Interviewer: One leucine on a helix of the target is touched by every CDR loop of this nanobody. The target is the archaeal UPF0215 protein J4415_03865, or possibly one domain of it.

Its sequence is: MQNVLLKPNFRVLAIDDGSFRPGQKQKIPLVGVIYRIDGRIEGILSQKISVDALDSTEKIIEMLSDGKFLQQVSFILLQGINFAGFNIADVKRLNSVLKKPIIIVFRKFPDMDEIRNALRKFPDREKRLALIRNAGKIRKINSIHFQFIGTDEPTAREVIKKTLMHSFLPEPIRIAHLVASGMTLGQSTRP

The starting nanobody is: QVQLAESGGGLVQAGGSLRLSCAASGRNVDFDFEGWFRQAPGKERDFVAGILPGSRFTYYADSVKGRFTITRDNYKNTLYLQMDSLKPEDTAVYYCKGVRLDAPSRSKFEVWGQGTLVTVSS

In silico complex, binder last:
Amino acid sequence: MQNVLLKPNFRVLAIDDGSFRPGQKQKIPLVGVIYRIDGRIEGILSQKISVDALDSTEKIIEMLSDGKFLQQVSFILLQGINFAGFNIADVKRLNSVLKKPIIIVFRKFPDMDEIRNALRKFPDREKRLALIRNAGKIRKINSIHFQFIGTDEPTAREVIKKTLMHSFLPEPIRIAHLVASGMTLGQSTRP
Amino acid sequence: QVQLAESGGGLVQAGGSLRLSCAASGRNVDFDFEGWFRQAPGKERDFVAGILPGSRFTYYADSVKGRFTITRDNYKNTLYLQMDSLKPEDTAVYYCKGVRLDAPSRSKFEVWGQGTLVTVSS
């Protein structure tokens, strides 16, 4: 099979956020992990975002602003696009500005009725719904659902396969969640 | 029950060094993330350094990078923070934290220590 676009030790950037309470005013960590597909963690980047704001897109762009890691990264991996509640990333803008393919993974197929209901409180709910819909068609590989921007389906499937290790999510996403959860303050007791 | 106990704090002159320890005791002391935090007088608790025990990868706040080193002794279940080139702004109560994720989206177990005071004099 042809893998001209996938070098043996390509790097991905995986991004996830920390825990929060509904309505929380304090910013939460947004963490990026630079991961070489042979299992090496090469860097951890962080920003802070606000619960239910729309600053995640720009904070992800800022995370890569010094250019050092951006040139090394072949793909950006996200666990969904809903950070910090409904701080919804604009994945088309991320792809356009960063010039990197975006692969979005999640375990559960989204319940759009629940999402629409939760968005009723936002004056800009139609913009947030549009950002969700612009992430494209949902595909499935085993128990993982995924979307992709700026690449094709065979490539996205191969990147997901090469990053799966110990769980039903790519290892760099698990690491990003772990770091973000570890950095989060005051979120100790909810099961 | 897991408990964390910090030790090694104290008074030190600027430019000096201290080593903090965080001993984990009890059952199931296997954490997925371990880290140090600090709280200066009148400020919020801030992240200082973290380690992922499985990969041994370490991560630092910008304010301490190059001066502080986090390490772990897996045999003793003890987390360390070596603090070199200390500055008066490093004065704070230092806390260790451990996190275990059984199901990342559904459950999180975390434990904090009680804290140890570090005072850096001018």

How do they meet?

Designer: These structures and changes in binding all come from computation, and none is a measurement. Numbering runs sequentially along each chain, with no antibody scheme. That leucine is the target's Leu178, contacted by the nanobody's Asp32, Leu52 and Leu101. In CDR2, Phe57 lies against a target strand at Ile41, Gly43 and Ile44. Framework residues Phe37, Arg45 and Phe47 cover the target's Met183 and Leu185, while Lys97 in CDR3 hydrogen-bonds to the backbone of the target's Gly182 and Thr184. Each variant is compared with the template, meaning the best design so far.

Interviewer: What does Leu52Arg + Phe57Arg do to the nanobody?

Designer: Predicted affinity decreases sharply, and the variant has no reliable placement on the target. In the template, Leu52 rests against the target's Leu178 and Val179, and Phe57 covers the strand. Both surfaces are nonpolar, so arginine probably pays to shed its water and gets little back. The two mutations cannot be judged separately, and the template stays.

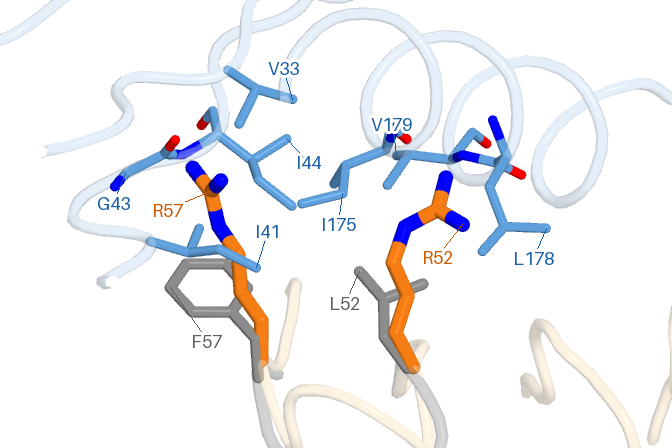
Leu52Arg + Phe57Arg laid onto the template's pose near target Ile41, Ile44, Leu178 and Val179, with old side chains gray, new ones orange and target residues blue. In every panel, a dashed line is a polar contact in that particular model; the text counts only contacts that most of the models share.

Interviewer: And Tyr59Met, also in CDR2?

Designer: That is predicted to be helpful, and it becomes the template. Tyrosine touches the target's Ile44 and Met183, whereas methionine touches Ile44 and Val179. A flexible, nonpolar chain may settle easily between strand and helix. CDR3 also gains contacts: Leu101 with the target's His177, Pro104 with its Phe168, and Arg106 through a salt bridge to its Asp16. The benefit therefore need not be local.

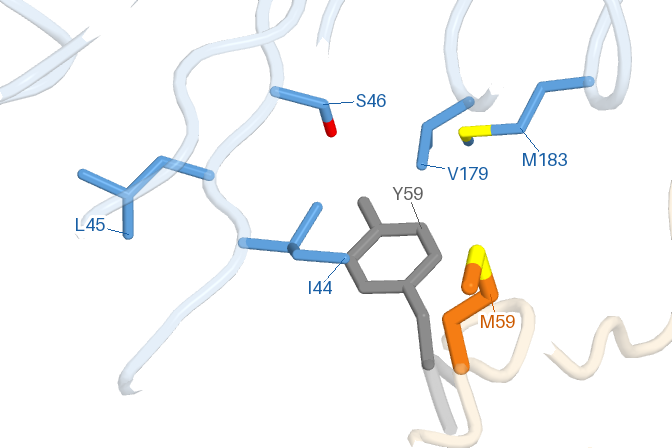
Tyr59Met beside target Ile44, Val179 and Met183.

Interviewer: What about Leu52Ser alone?

Designer: Computed binding goes down steeply, with no dependable arrangement of the complex. Serine is small and polar, and presumably cannot cover the target's Leu178 and Val179 as leucine does. Since nothing else changes, this shows that the prediction depends heavily on position 52. Leucine stays.

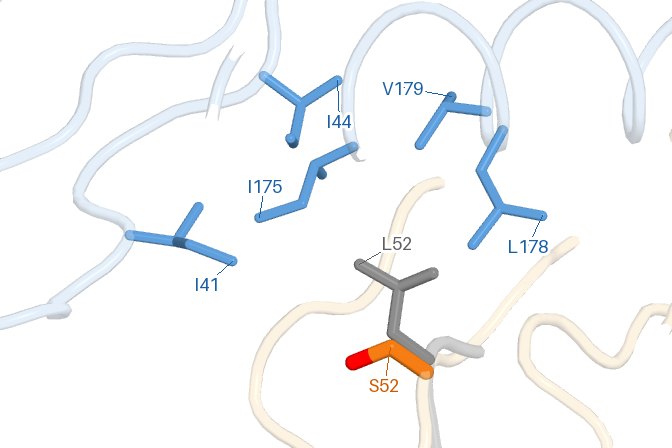
Leu52Ser with target Ile175, Leu178 and Val179.

Interviewer: How does Phe33Trp + Arg106Leu fare?

Designer: Predicted affinity is higher, so both mutations are carried forward. In CDR1, tryptophan keeps phenylalanine's contacts with the target's Leu178 and Gly182 and adds Val179. Glycine has no side chain, which plausibly leaves room for a broad ring against the helix. At 106, the nanobody gives up the salt bridge to Asp16 and hydrogen bonds to the target's Gln79 and His177, and leucine meets the target's Leu169 instead. Those polar bonds are evidently dispensable in this combination, though neither mutation can take the credit alone.

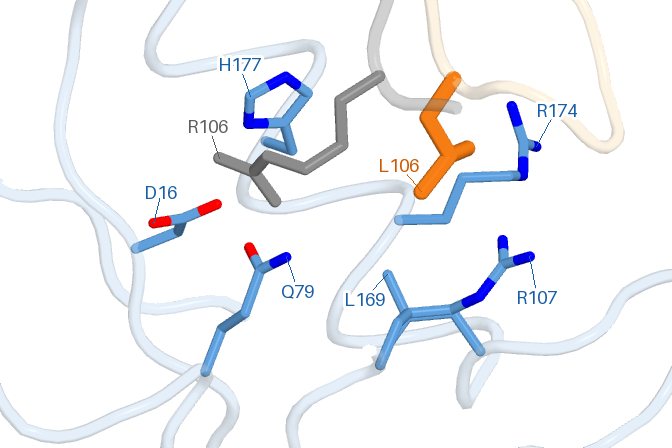
Arg106Leu among target Asp16, Gln79, Leu169 and His177.

Interviewer: What happens with Leu52Lys + Phe57Leu?

Designer: The pair is predicted to be very harmful, and no trustworthy bound position emerges. Lysine would bring a charge to the target's Leu178 and Val179. Leucine at 57 is still hydrophobic, but lacks the flat ring that spans the target's Ile41 through Ile44. Losing Leu52 could be explanation enough, given the serine result, so we learn little about 57. The template is unchanged.

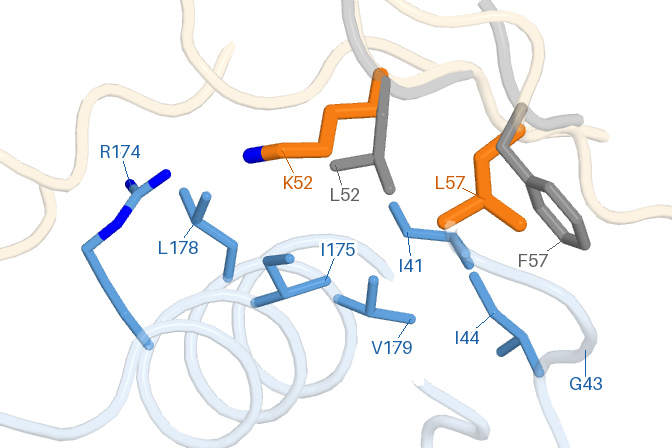
Leu52Lys + Phe57Leu laid onto the template's pose, with target Ile41, Ile44, Leu178 and Val179.

Interviewer: And Leu101Tyr, in CDR3?

Designer: Predicted affinity is much lower, and the mutation is dropped. Like leucine, tyrosine contacts the target's His177 and Leu178, and it even adds a hydrogen bond to His177. However, the nanobody's Pro104 loses its backbone hydrogen bond to the target's Arg107. The ring may fit less well and displace the loop, although these contacts hardly account for so large a fall.

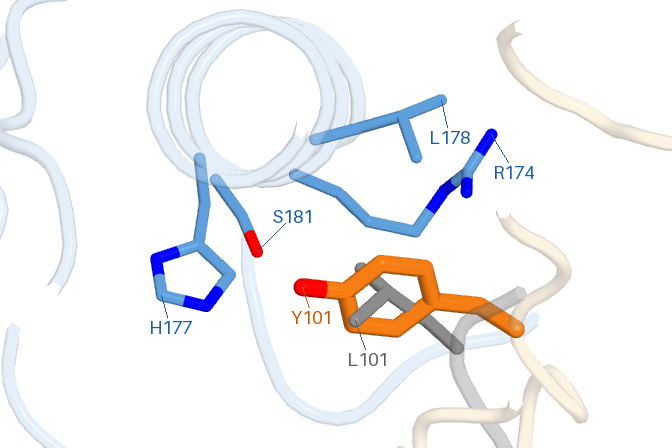
Leu101Tyr next to target His177 and Leu178.

Interviewer: What comes of Ser107Asp + Lys108Pro, further along the nanobody's CDR3?

Designer: Predicted affinity increases, making this the template. Neither serine nor aspartate at 107 keeps a lasting contact with the target. At 108, lysine's hydrogen bond to the target's Ser19 gives way to proline resting against its Ser181. The nanobody's Leu106 also gains a backbone hydrogen bond to the target's His177. Proline restricts the backbone and might hold the loop in a suitable shape, but the aspartate could contribute too.

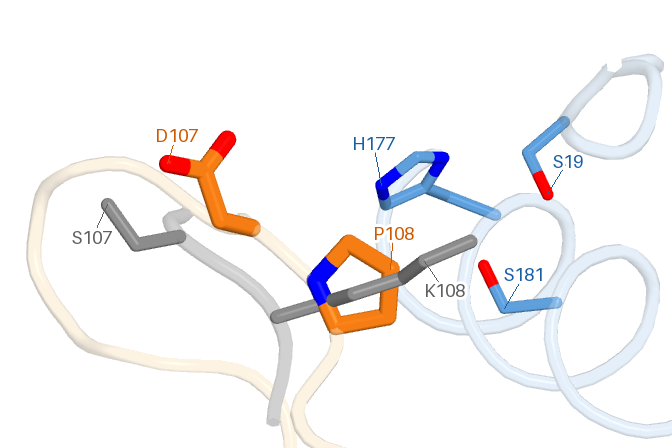
Ser107Asp + Lys108Pro with target Ser19, His177 and Ser181.

Interviewer: How about Asp32Tyr + Leu106Ile?

Designer: Computed binding goes down, so neither is kept. Tyrosine touches the target's Leu178, as aspartate does. Isoleucine retains the backbone bond to His177 but loses leucine's contacts with the target's Leu169 and Arg174, perhaps because it branches closer to the backbone. Elsewhere, the nanobody's Trp33 and Met59 reach the target's Met183, and Leu52 gains Ile44 while leaving Leu178. The bond between Pro104 and the target's Arg107 also disappears. Either mutation could be behind this rearrangement.

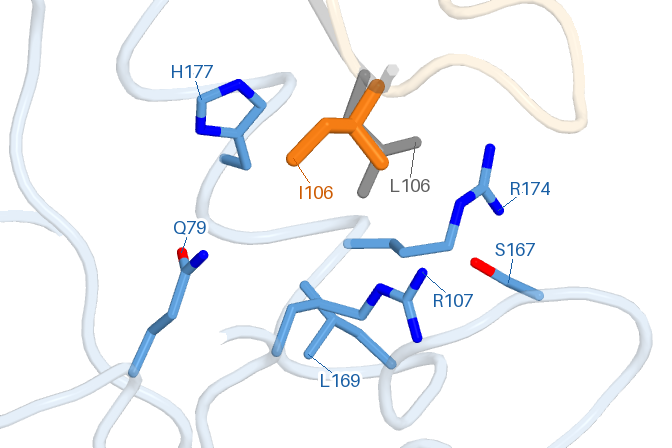
Leu106Ile near target Leu169, Arg174 and His177.

Interviewer: What does Gly54Glu + Met59Tyr give?

Designer: It is predicted to be harmless, with no real gain, and the template stands. Position 54 stays out of regular contact either way. Methionine at 59 by now touches only the target's Ile44, while tyrosine reaches Val179 and Met183 as well, and the nanobody's Phe37 loses the target's Thr184. Methionine's earlier advantage may depend on the surrounding sequence, or the glutamate may mask it.

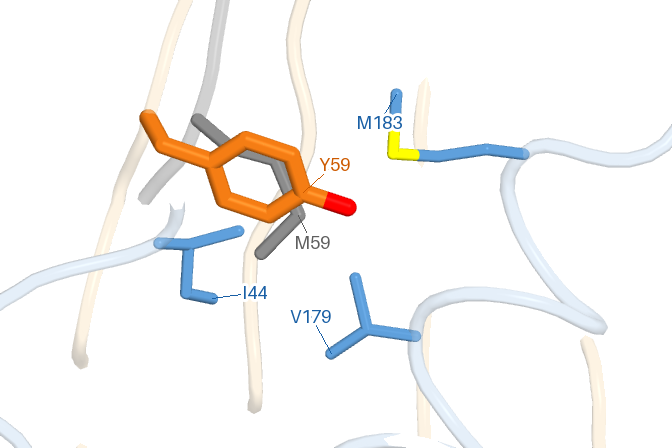
Met59Tyr against target Ile44, Val179 and Met183.

Interviewer: And Leu52Tyr + Pro104Lys?

Designer: There is a large decrease in predicted affinity, and the nanobody's placement becomes uncertain. Tyrosine may be too bulky or too polar for leucine's spot against the target's Leu178 and Val179. Lysine replaces a proline that touches the target's Phe168 and bonds through its backbone to Arg107. The other substitutions at 52 make tyrosine the likelier cause, though this pair cannot settle it. Both are discarded.

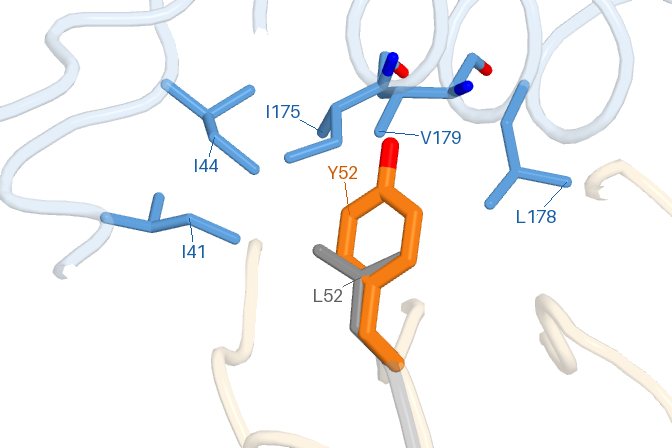
Leu52Tyr laid onto the template's pose, near target Ile175, Leu178 and Val179.

Interviewer: What is the result of Trp33Tyr + Leu101His?

Designer: Computed binding goes far down, and no convincing complex forms. Tyrosine would offer a smaller ring and a hydroxyl where tryptophan covers the target's Leu178, Val179 and Gly182. Histidine would put a polar ring where Leu101 meets His177 and Leu178. Both plausibly weaken the nonpolar cover around Leu178, in unknown shares. We keep the template.

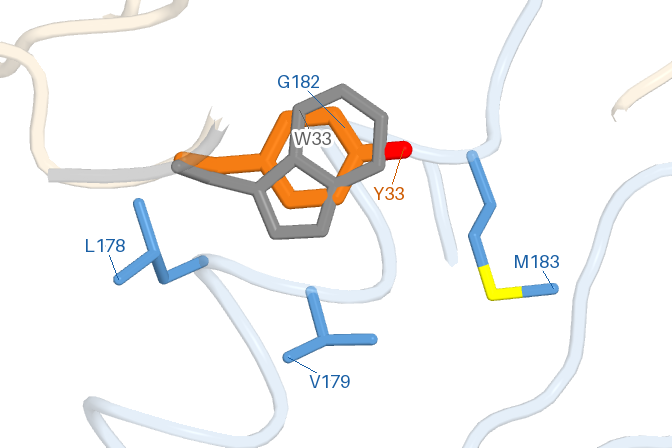
Trp33Tyr laid onto the template's pose, beside target Leu178, Val179 and Gly182.

Interviewer: Does Val99Leu make a difference?

Designer: Predicted affinity is about the same. Either side chain sits against the target's Ser181, and the extra carbon finds no new partner. There seems to be room for it but no reward, so valine remains.

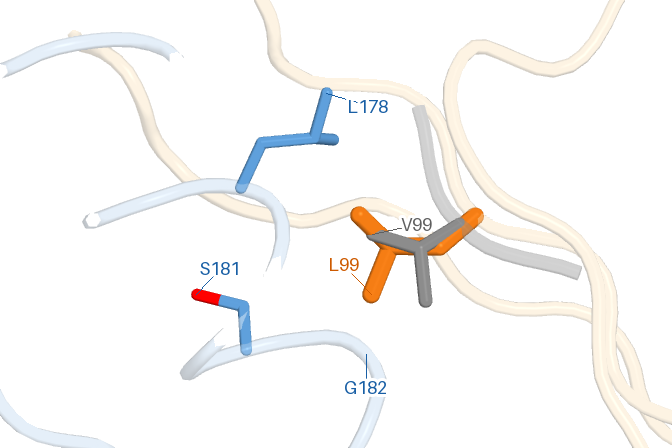
Val99Leu with target Leu178, Ser181 and Gly182.

Interviewer: What about Asn28Asp + Pro104Lys?

Designer: Computed binding holds roughly level, and the template stays. Position 28, in CDR1, has no persistent partner before or after. Lysine at 104 loses the contact with the target's Phe168 but keeps the bond to its Arg107, which uses the nanobody's backbone and so need not depend on proline. That strengthens the suspicion that Leu52Tyr causes the earlier loss.

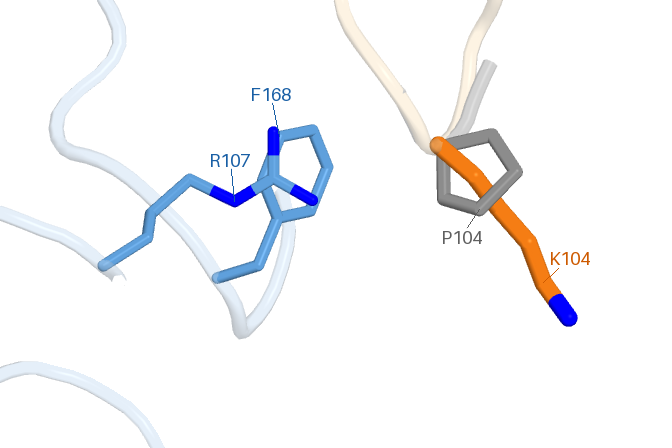
Pro104Lys beside target Arg107 and Phe168.

Interviewer: And Ala103Pro + Pro104Arg?

Designer: This pair is predicted to be harmless, though no better, and is not adopted. Neither residue at 103 engages the target consistently. Arginine at 104 only grazes the target's Arg107 and Phe168, without the backbone bond. This part of CDR3 appears tolerant, which suggests that losing that bond does not by itself explain the earlier decreases.

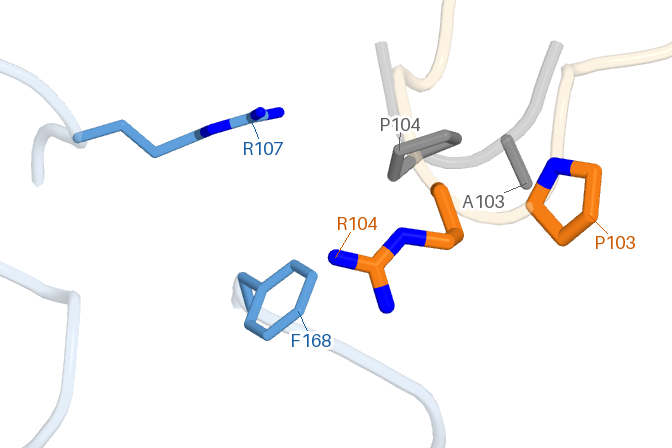
Ala103Pro + Pro104Arg near target Arg107 and Phe168.

Interviewer: How does Asp32Tyr + Phe57Ile turn out?

Designer: Predicted affinity is far lower, so the template is retained. Phenylalanine spans the target's Ile41, Glu42, Gly43 and Ile44, while isoleucine reaches only Ile41. A flat ring probably lies across the glycine in a way a branched chain cannot. Tyr32 still touches the target's Leu178, but Leu52 loses it, as in the other variant containing Asp32Tyr. The tyrosine may be crowding it out, so both mutations are suspect.

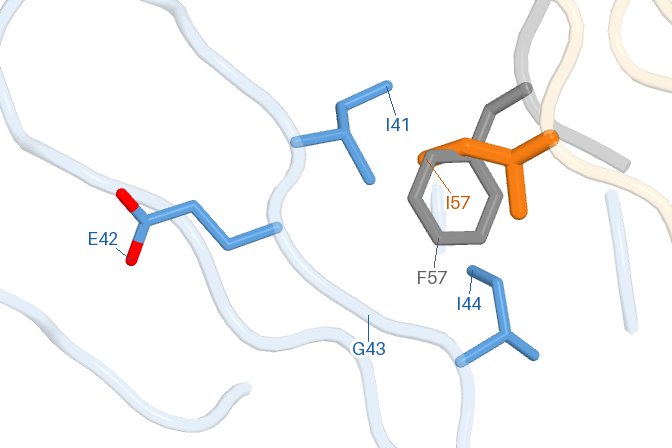
Phe57Ile along target Ile41, Glu42, Gly43 and Ile44.

Interviewer: Which design comes out best overall?

Designer: The one carrying Phe33Trp + Tyr59Met + Arg106Leu + Ser107Asp + Lys108Pro. Its predicted affinity is much higher than that of the starting nanobody, and its interface is modelled with confidence.

Its sequence is: QVQLAESGGGLVQAGGSLRLSCAASGRNVDFDWEGWFRQAPGKERDFVAGILPGSRFTMYADSVKGRFTITRDNYKNTLYLQMDSLKPEDTAVYYCKGVRLDAPSLDPFEVWGQGTLVTVSS

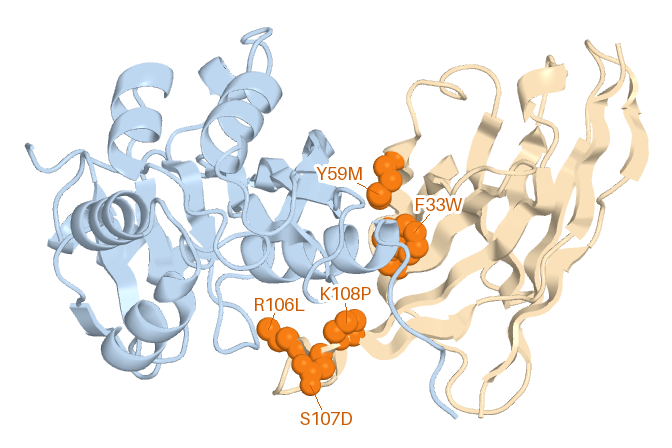
The whole final complex, with the target pale blue, the nanobody pale orange and side chains that differ from the start as orange spheres.

Interviewer: So what does this target want from a binder?

Designer: The predictions favor close nonpolar cover of the target helix around Leu178 and Val179. On the nanobody, that means leucine at 52 and 101, the positions with the clearest evidence, and a large aromatic at 33, tryptophan in the best design. Phenylalanine at 57 suits the neighboring strand, with methionine or tyrosine at 59 against the target's Ile44.

In CDR3, the favored combination has Leu106 against the target's Leu169 and Arg174, followed by Asp107 and by Pro108 against the target's Ser181. Lys97 bonds to the target's backbone, while Phe37, Arg45, Phe47 and Trp112 cover its Met183 to Leu185 and Thr189, though none of these is varied. Nanobody positions 28, 54, 99, 103 and 104 tolerate the changes tried, without predicted gain.

The predictions argue against charged, small polar or bulky replacements at 52 and polar rings at 101. Less directly, they disfavor tyrosine at 32 and losing the ring at 57. Here an extra hydrogen bond seems to be worth less than a nonpolar side chain of the right shape.